The target, a bacterial universal stress protein: MLPFTRILCPTDFSEPSYAALKDAAELAGHFSAELLIIHVLPPVPVPYPYPEPTVYSSFDVALYQQEMTLFSQNTLKEVVAQKVSPPVRPLTTVVTGDAAQEIIRLAEQEQVDLIVIATHGQSGWRHFVFGSVAEKVVRLAPCPVLTIRAPREE

The starting binder, a 66-residue minibinder: DKYKGEPQLFPLFDKEKNKLTLFKTDDYEEALELIKENIEEIKDEDPEIAEFLQSQANALEFKLKQ

Structure prediction before any mutation:
């Protein structure tokens, strides 16, 4: 049996991701492993066609990203408090970037030895997008990946 | 005023002007409603922007269930 010492669970604040989080927390408790939880904020998209520079200066991207990071950090801590039972005390991280890339980068950086990830999103159109993230993580992760098929809403 | 959090910045996409806008509110229910309507308006034509907005909607849904 492989001992797990550090487990990573991504969440996008959707119900499927909470199912994966529940299982990741149970595994962390069982193996006495550290649990890391990551939320990846998407970067602010550039509308197409590109707006003029003066129009763009009225949307303060840096201010938005700073405040959204703080909001997401607080939200993620609340998710943990509600959905992860003691004695497991996860470490939480919020980053901005491509979801699959940031998940893999953190797994390498922190020497994660198991990733637990949900396989689909919350809605039909979101299912198409989130399946892509999980597929990339399974292909490219530096460690085993446990995929959780959450109950589909509708 | 059903639910009040701390005032936060939330994005919306103005499809006619092709730009993101910010609004600040402590009314998270109204914010979620506006963001969901905006997602439905644009998701077929601007799915990357809809995904960006959905990230906010997910966090708001969690906050409102508490």
């Amino acid at each position: 049996m492989l001992p797990f010492t550090r487990i990573l669970c991504p969440t996008d604040f959707s119900e499927p991701s909470y199912a994966a989080l529940k299982d990741a927390a149970e595994l962390a408790g069982h193996f006495s492993a550290e649990l890391l939880i990551i939320h990846v904020l998407p970067p602010v998209p550039v509308p197409y066609p590109y707006p003029e520079p003066t129009v763009y200066s009225s949307f303060d991207v840096a201010l938005y990203q700073q405040e959204m990071t703080l909001f997401s950090q607080n939200t993620l801590k609340e998710v943990v408090a509600q959905k992860v039972s003691p004695p497991v005390r996860p470490l939480t991280t919020v980053v901005t970037g491509d979801a699959a890339q940031e998940i893999i980068r953190l797994a390498e950086q922190e020497q994660v030895d198991l990733i637990v990830i949900a396989t689909h999103g919350q809605s039909g159109w979101r299912h198409f997008v989130f399946g892509s993230v999980a597929e990339k993580v399974v292909r490219l992760a530096p460690c085993p990946v446990l995929t959780i098929r959450a109950p589909r809403e509708e | 005023d059903k639910y009040k959090g701390e005032p936060q910045l939330f994005p919306l996409f103005d499809k006619e002007k092709n730009k993101l806008t910010l609004f600040k509110t402590d009314d998270y229910e109204e914010a979620l409603e506006l963001i969901k309507e905006n997602i439905e308006e644009i998701k077929d034509e601007d799915p990357e922007i809809a995904e960006f907005l959905q990230s906010q909607a997910n966090a708001l849904e969690f906050k409102l269930k508490q």

The site included a target helix bearing Leu63, Tyr64, Glu67, Phe71, Thr75 and Glu78, a proline-rich loop from Pro42 to Pro49, and a loop carrying Phe13. The binder met it mainly with two strands and its second helix. All structures and binding effects described here were computed, not measured.

The first swap, Q8R, replaced a glutamine in the binder's first strand that rested against the target's Phe71. It yielded a looser predicted binder. Arginine still reached Phe71, but the binder's Tyr28 lost touch with that ring, perhaps displaced by the longer side chain.

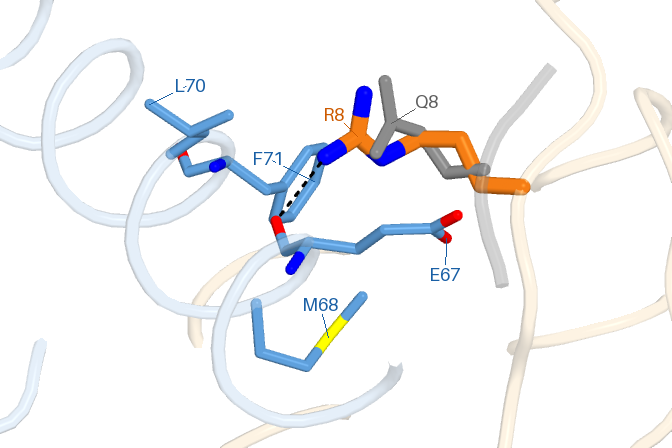
Q8R near the target's Glu67 and Phe71, with the old side chain gray, the new one orange and target residues blue. Dashes in these pictures mark polar contacts in a single prediction; the text follows the consensus of the predictions, so the two can differ.

T21K changed a second-strand threonine that only grazed the target's Phe59. The variant was predicted to bind about as well as the running best, still the starting design. Lysine also just brushed Phe59, so its length and charge apparently found no use.

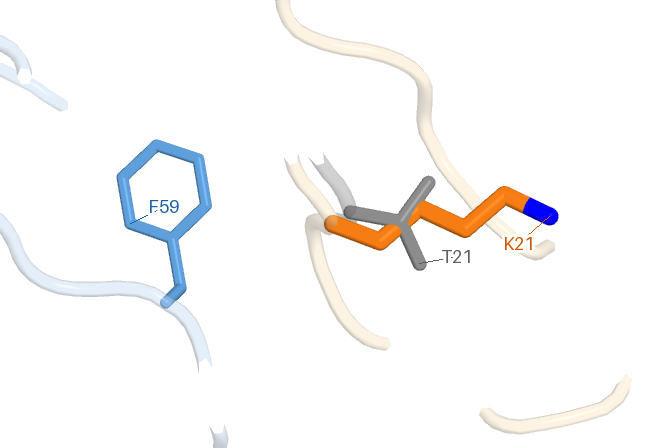
T21K beside the target's Phe59.

E51G removed a second-helix side chain that lay against the target's Trp125. For predicted binding, this was inconsequential. Glycine made only a glancing contact with the target's Val129, suggesting that the tryptophan contact had contributed little.

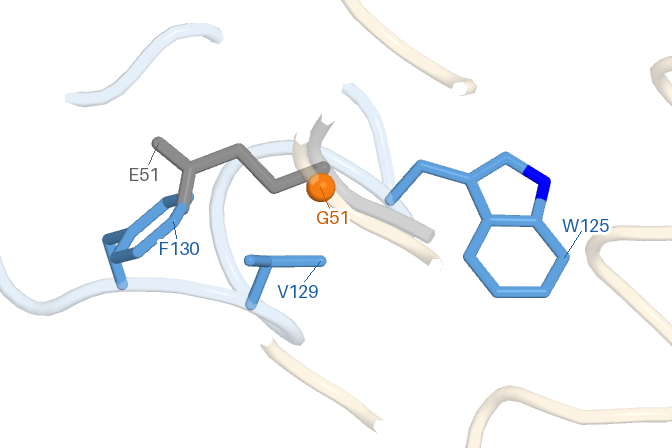
E51G with the target's Trp125, Val129 and Phe130.

L9E put an acid in the first strand, where leucine touched the target's Leu63 and Glu67. Of the two designs, the better predicted binder was the running best. The new carboxylate sat close to Glu67, and the binder's Tyr28 came away from Phe71. Like charges probably repelled where a nonpolar side chain had fitted comfortably.

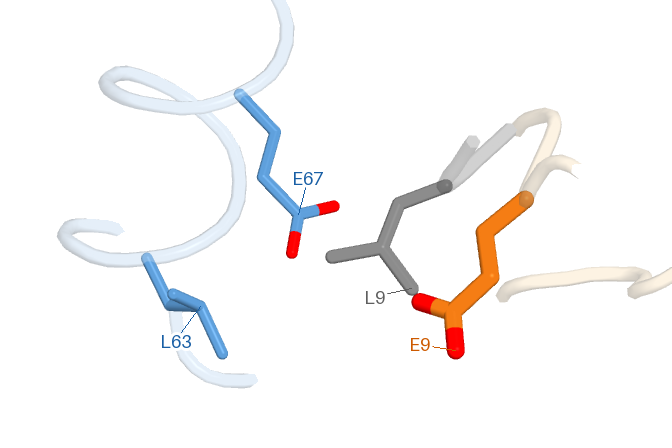
L9E with the target's Leu63 and Glu67.

K24R changed a second-strand lysine that had no lasting contact with the target. By prediction it was an improvement, and it became the running best. Arginine formed a salt bridge with the target's Glu67. Both residues are positive, so the gain probably came from arginine's longer reach and its broad guanidinium group, which pairs well with a carboxylate.

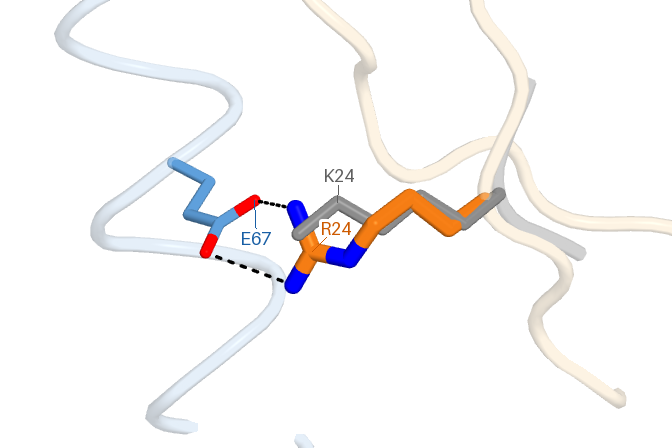
K24R with the target's Glu67.

Q8R was then tried with Arg24 in place, again replacing the glutamine against the target's Phe71. The variant showed poorer predicted binding. Arginine kept that contact and the binder's Leu9 gained a backbone hydrogen bond to Glu67, but its Asn18 lost one to the target's Pro49 backbone. The binder's Tyr28 again left Phe71, strengthening the suspicion that arginine disturbed the packing there.

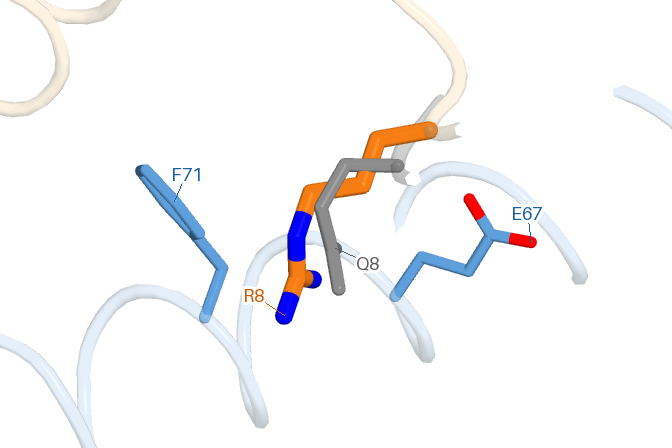
Q8R with the target's Glu67 and Phe71.

L22Q replaced a second-strand leucine lying against the target's Phe59 and Tyr64. It yielded a predicted binder equivalent to the running best. Glutamine kept Phe59, gave up Tyr64 and met the target's Asp60, hydrogen bonding to its backbone. Elsewhere, the binder's Leu9 picked up Tyr64 while its Asn18 lost the bond to Pro49. Gains and losses seemed to cancel.

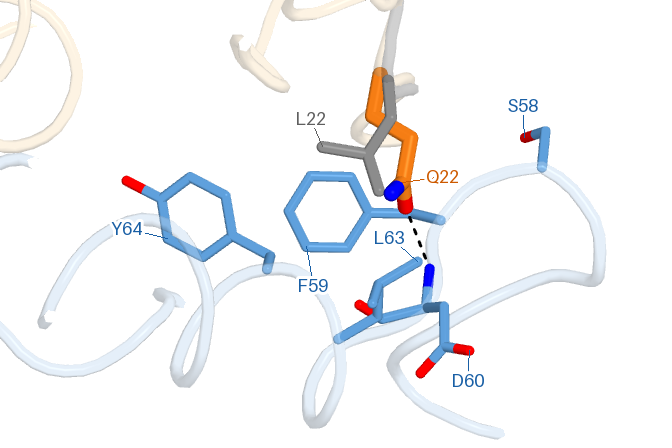
L22Q among the target's Phe59, Asp60 and Tyr64.

R24V took away the arginine paired with the target's Glu67. The variant was predicted to be a far weaker binder. Valine, short and uncharged, made no lasting target contact. The missing salt bridge was a plausible cause, though contacts alone did not explain so large a drop, since the original lysine had also lacked a partner.

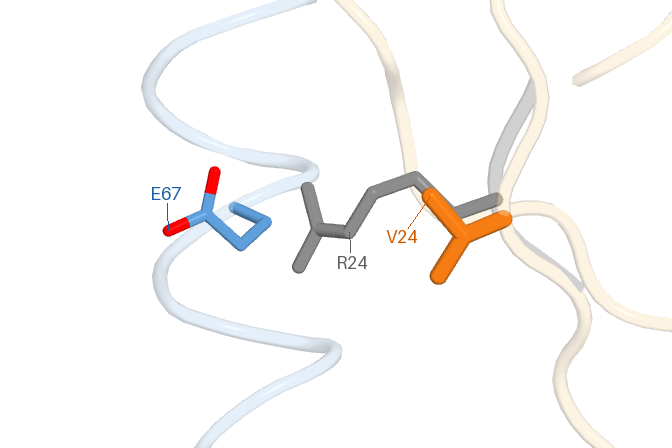
R24V with the target's Glu67.

L9V shortened the leucine touching the target's Leu63 and Glu67. In the models, this made little difference to binding. Valine kept Glu67 but not Leu63, and the binder's Gln8 gained a hydrogen bond to the Glu67 backbone. A smaller uncharged residue appeared to be enough.

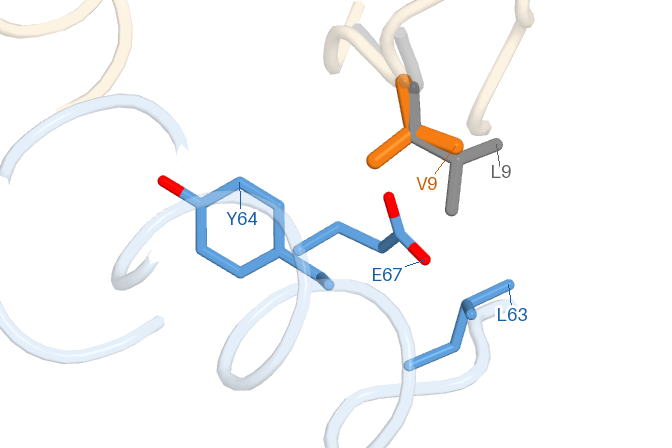
L9V with the target's Leu63, Tyr64 and Glu67.

A59I enlarged a second-helix alanine that touched the target's Phe13. Between the running best and this variant, the predictions favored the variant, which was carried forward. Isoleucine kept Phe13 and reached the target's Phe71 and Thr75, while the binder's Phe10 gained contact with Met68. The branched side chain probably filled a largely nonpolar space that alanine had left open.

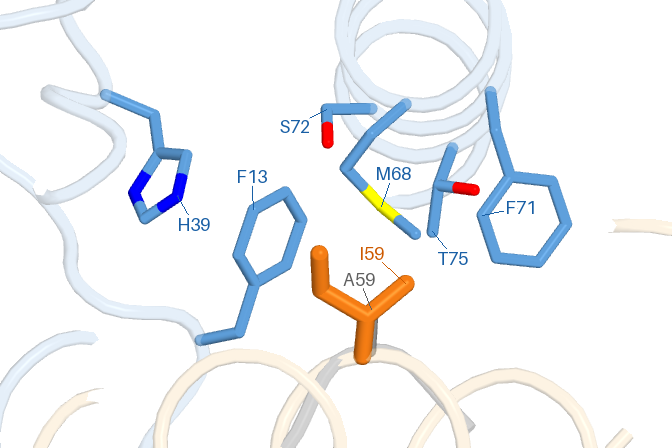
A59I among the target's Phe13, Phe71 and Thr75.

F62L, one helical turn along, replaced a ring lying across the target's Thr75, Glu78, Val79 and Gln82. It was a large predicted setback. Leucine kept Thr75 and Val79 and met the target's Phe13, but lost Glu78 and Gln82. The binder's Phe10 and Ile49 also came away from Phe71 and Pro47, respectively, although its Ala50 gained Trp125. This surface seemed to need a broad ring, beyond hydrophobicity alone.

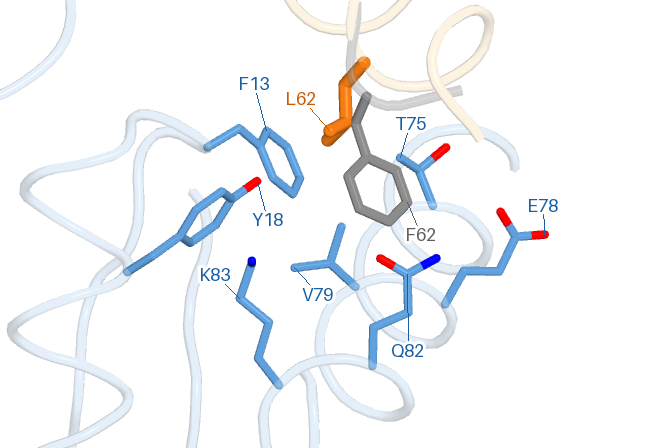
F62L with the target's Phe13, Thr75, Glu78, Val79 and Gln82.

K63L replaced a second-helix lysine that leaned on the target's Phe71 and Thr75 and paired with Glu78. The variant showed essentially unchanged predicted binding. Leucine preserved the packing but not the salt bridge. The binder's Lys65 also parted from Glu15, and its Phe10 from Met68. The lysine's hydrocarbon stem may have mattered more than its charge.

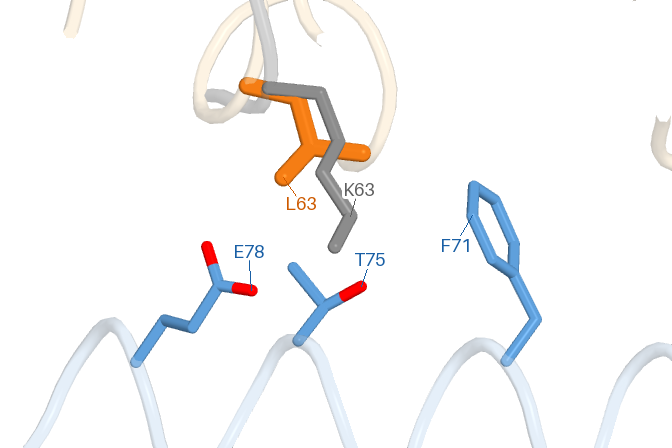
K63L with the target's Phe71, Thr75 and Glu78.

P11M changed a first-strand proline that touched the target's Phe59 and Tyr64. It yielded a tighter predicted binder and became the running best. Methionine kept Tyr64 and extended to the target's Val44. The binder's Leu20 and Leu22 left Phe59 for Tyr56 and Asp60, respectively, with Leu20 gaining a backbone hydrogen bond to Tyr56, and its Gln56 lost Met68. Methionine's flexible reach may have improved the fit, and replacing proline also restored a backbone NH to the strand.

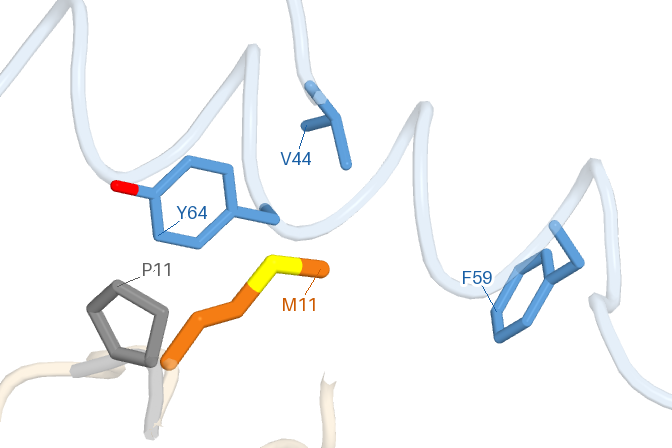
P11M with the target's Val44, Phe59 and Tyr64.

L9Y put an aromatic ring where leucine met the target's Leu63 and Glu67. The variant was computed to be about as effective a binder as the running best. Tyrosine kept both neighbors, while the binder's Phe62 lost Tyr18 and its Arg24 lost the salt bridge. That this cost so little cautioned against explaining position 24 by the bridge alone.

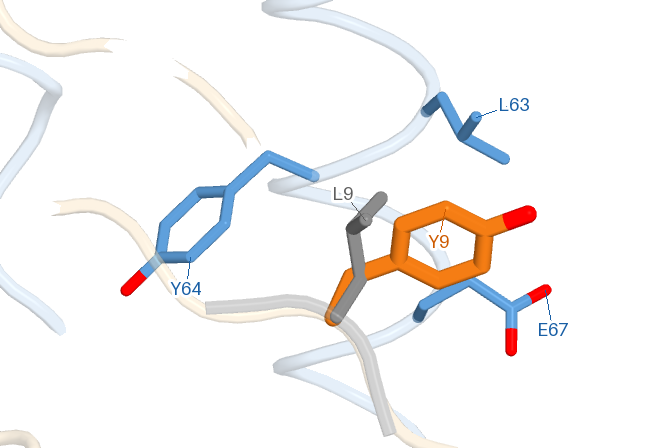
L9Y with the target's Leu63, Tyr64 and Glu67.

L20F enlarged the second-strand leucine that touched the target's Pro45 and Tyr56 and made a backbone hydrogen bond to the latter. The predicted effect on binding was negligible. Phenylalanine lay against the target's Val44 and Pro45 but gave up Tyr56, and the binder's Glu51 left Val129. One set of contacts was apparently traded for a comparable one.

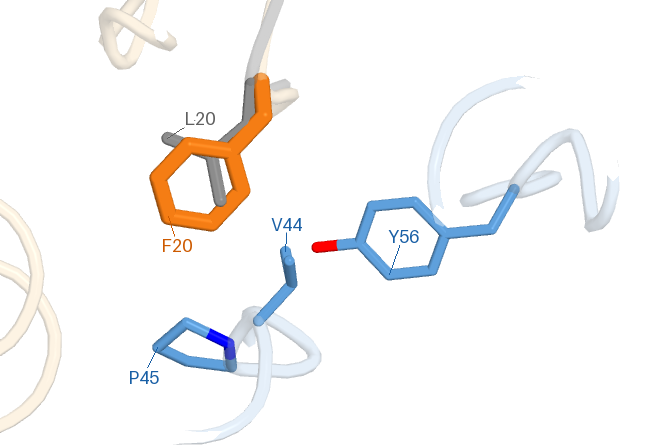
L20F with the target's Val44, Pro45 and Tyr56.

E48R reversed the charge of a second-helix glutamate resting on the target's Pro45. Neither the variant nor the running best was the better predicted binder. Arginine instead hydrogen bonded to the backbone of the target's Val46. This uncharged stretch of loop seemed indifferent to the sign of the charge.

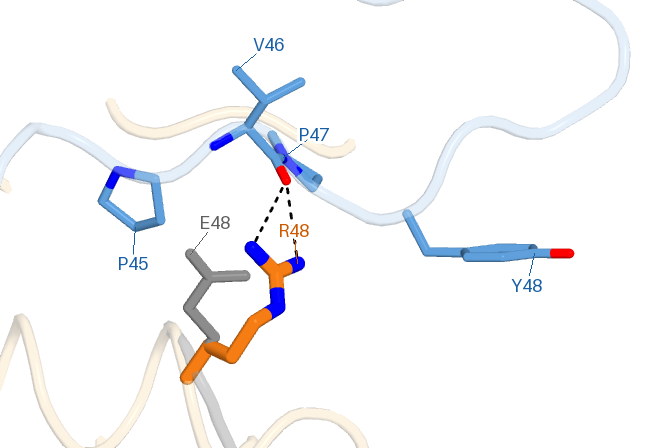
E48R with the target's Pro45, Val46 and Pro47.

L9M offered a more flexible side chain in place of the leucine against the target's Leu63 and Glu67. By prediction it was a wash. Methionine kept both contacts and added the target's Tyr64. As with valine and tyrosine, the exact shape of an uncharged residue seemed to matter little here.

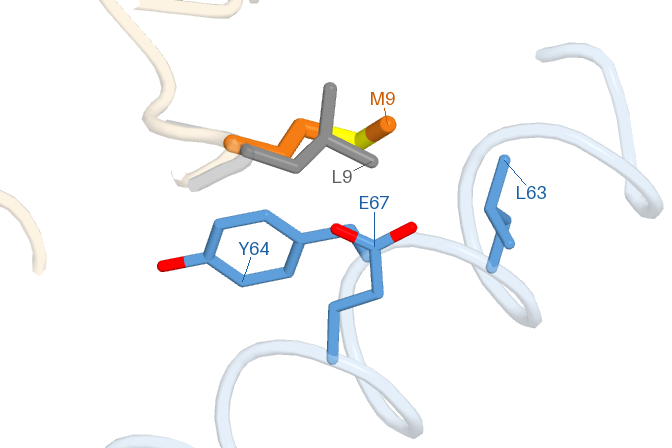
L9M with the target's Leu63, Tyr64 and Glu67.

The best design overall carried K24R, A59I and P11M. It was predicted to bind far better than the start, and its interface was modelled with confidence.

Its sequence: DKYKGEPQLFMLFDKEKNKLTLFRTDDYEEALELIKENIEEIKDEDPEIAEFLQSQANILEFKLKQ

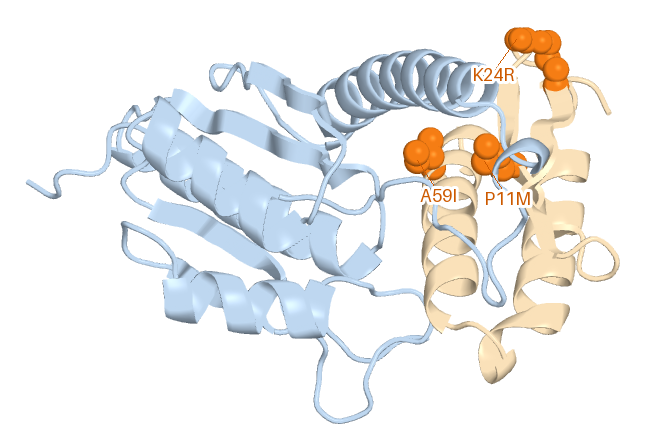
The final complex, with the target pale blue, the binder pale orange and the side chains that differ from the start as orange spheres.

Against this target, the predictions favored well-filled nonpolar surfaces and a well-placed positive charge. On the binder's second helix, that meant isoleucine at 59, among the target's Phe13, Phe71 and Thr75, and an aromatic ring at 62, spanning Thr75 to Gln82. On the strands, it meant methionine at 11, reaching the target's Val44 and Tyr64, and arginine at 24, facing Glu67. The binder's Phe52 lay against the proline-rich loop and Tyr64 in both the starting and final designs, but was never varied.

Binder positions 20, 21, 22, 48, 51 and 63 tolerated the swaps tried, and position 9 accepted uncharged residues of several sizes. The predictions argued against an acid at 9 beside the target's Glu67, against arginine at 8 beside Phe71, and most strongly against shrinking Arg24 to valine or Phe62 to leucine.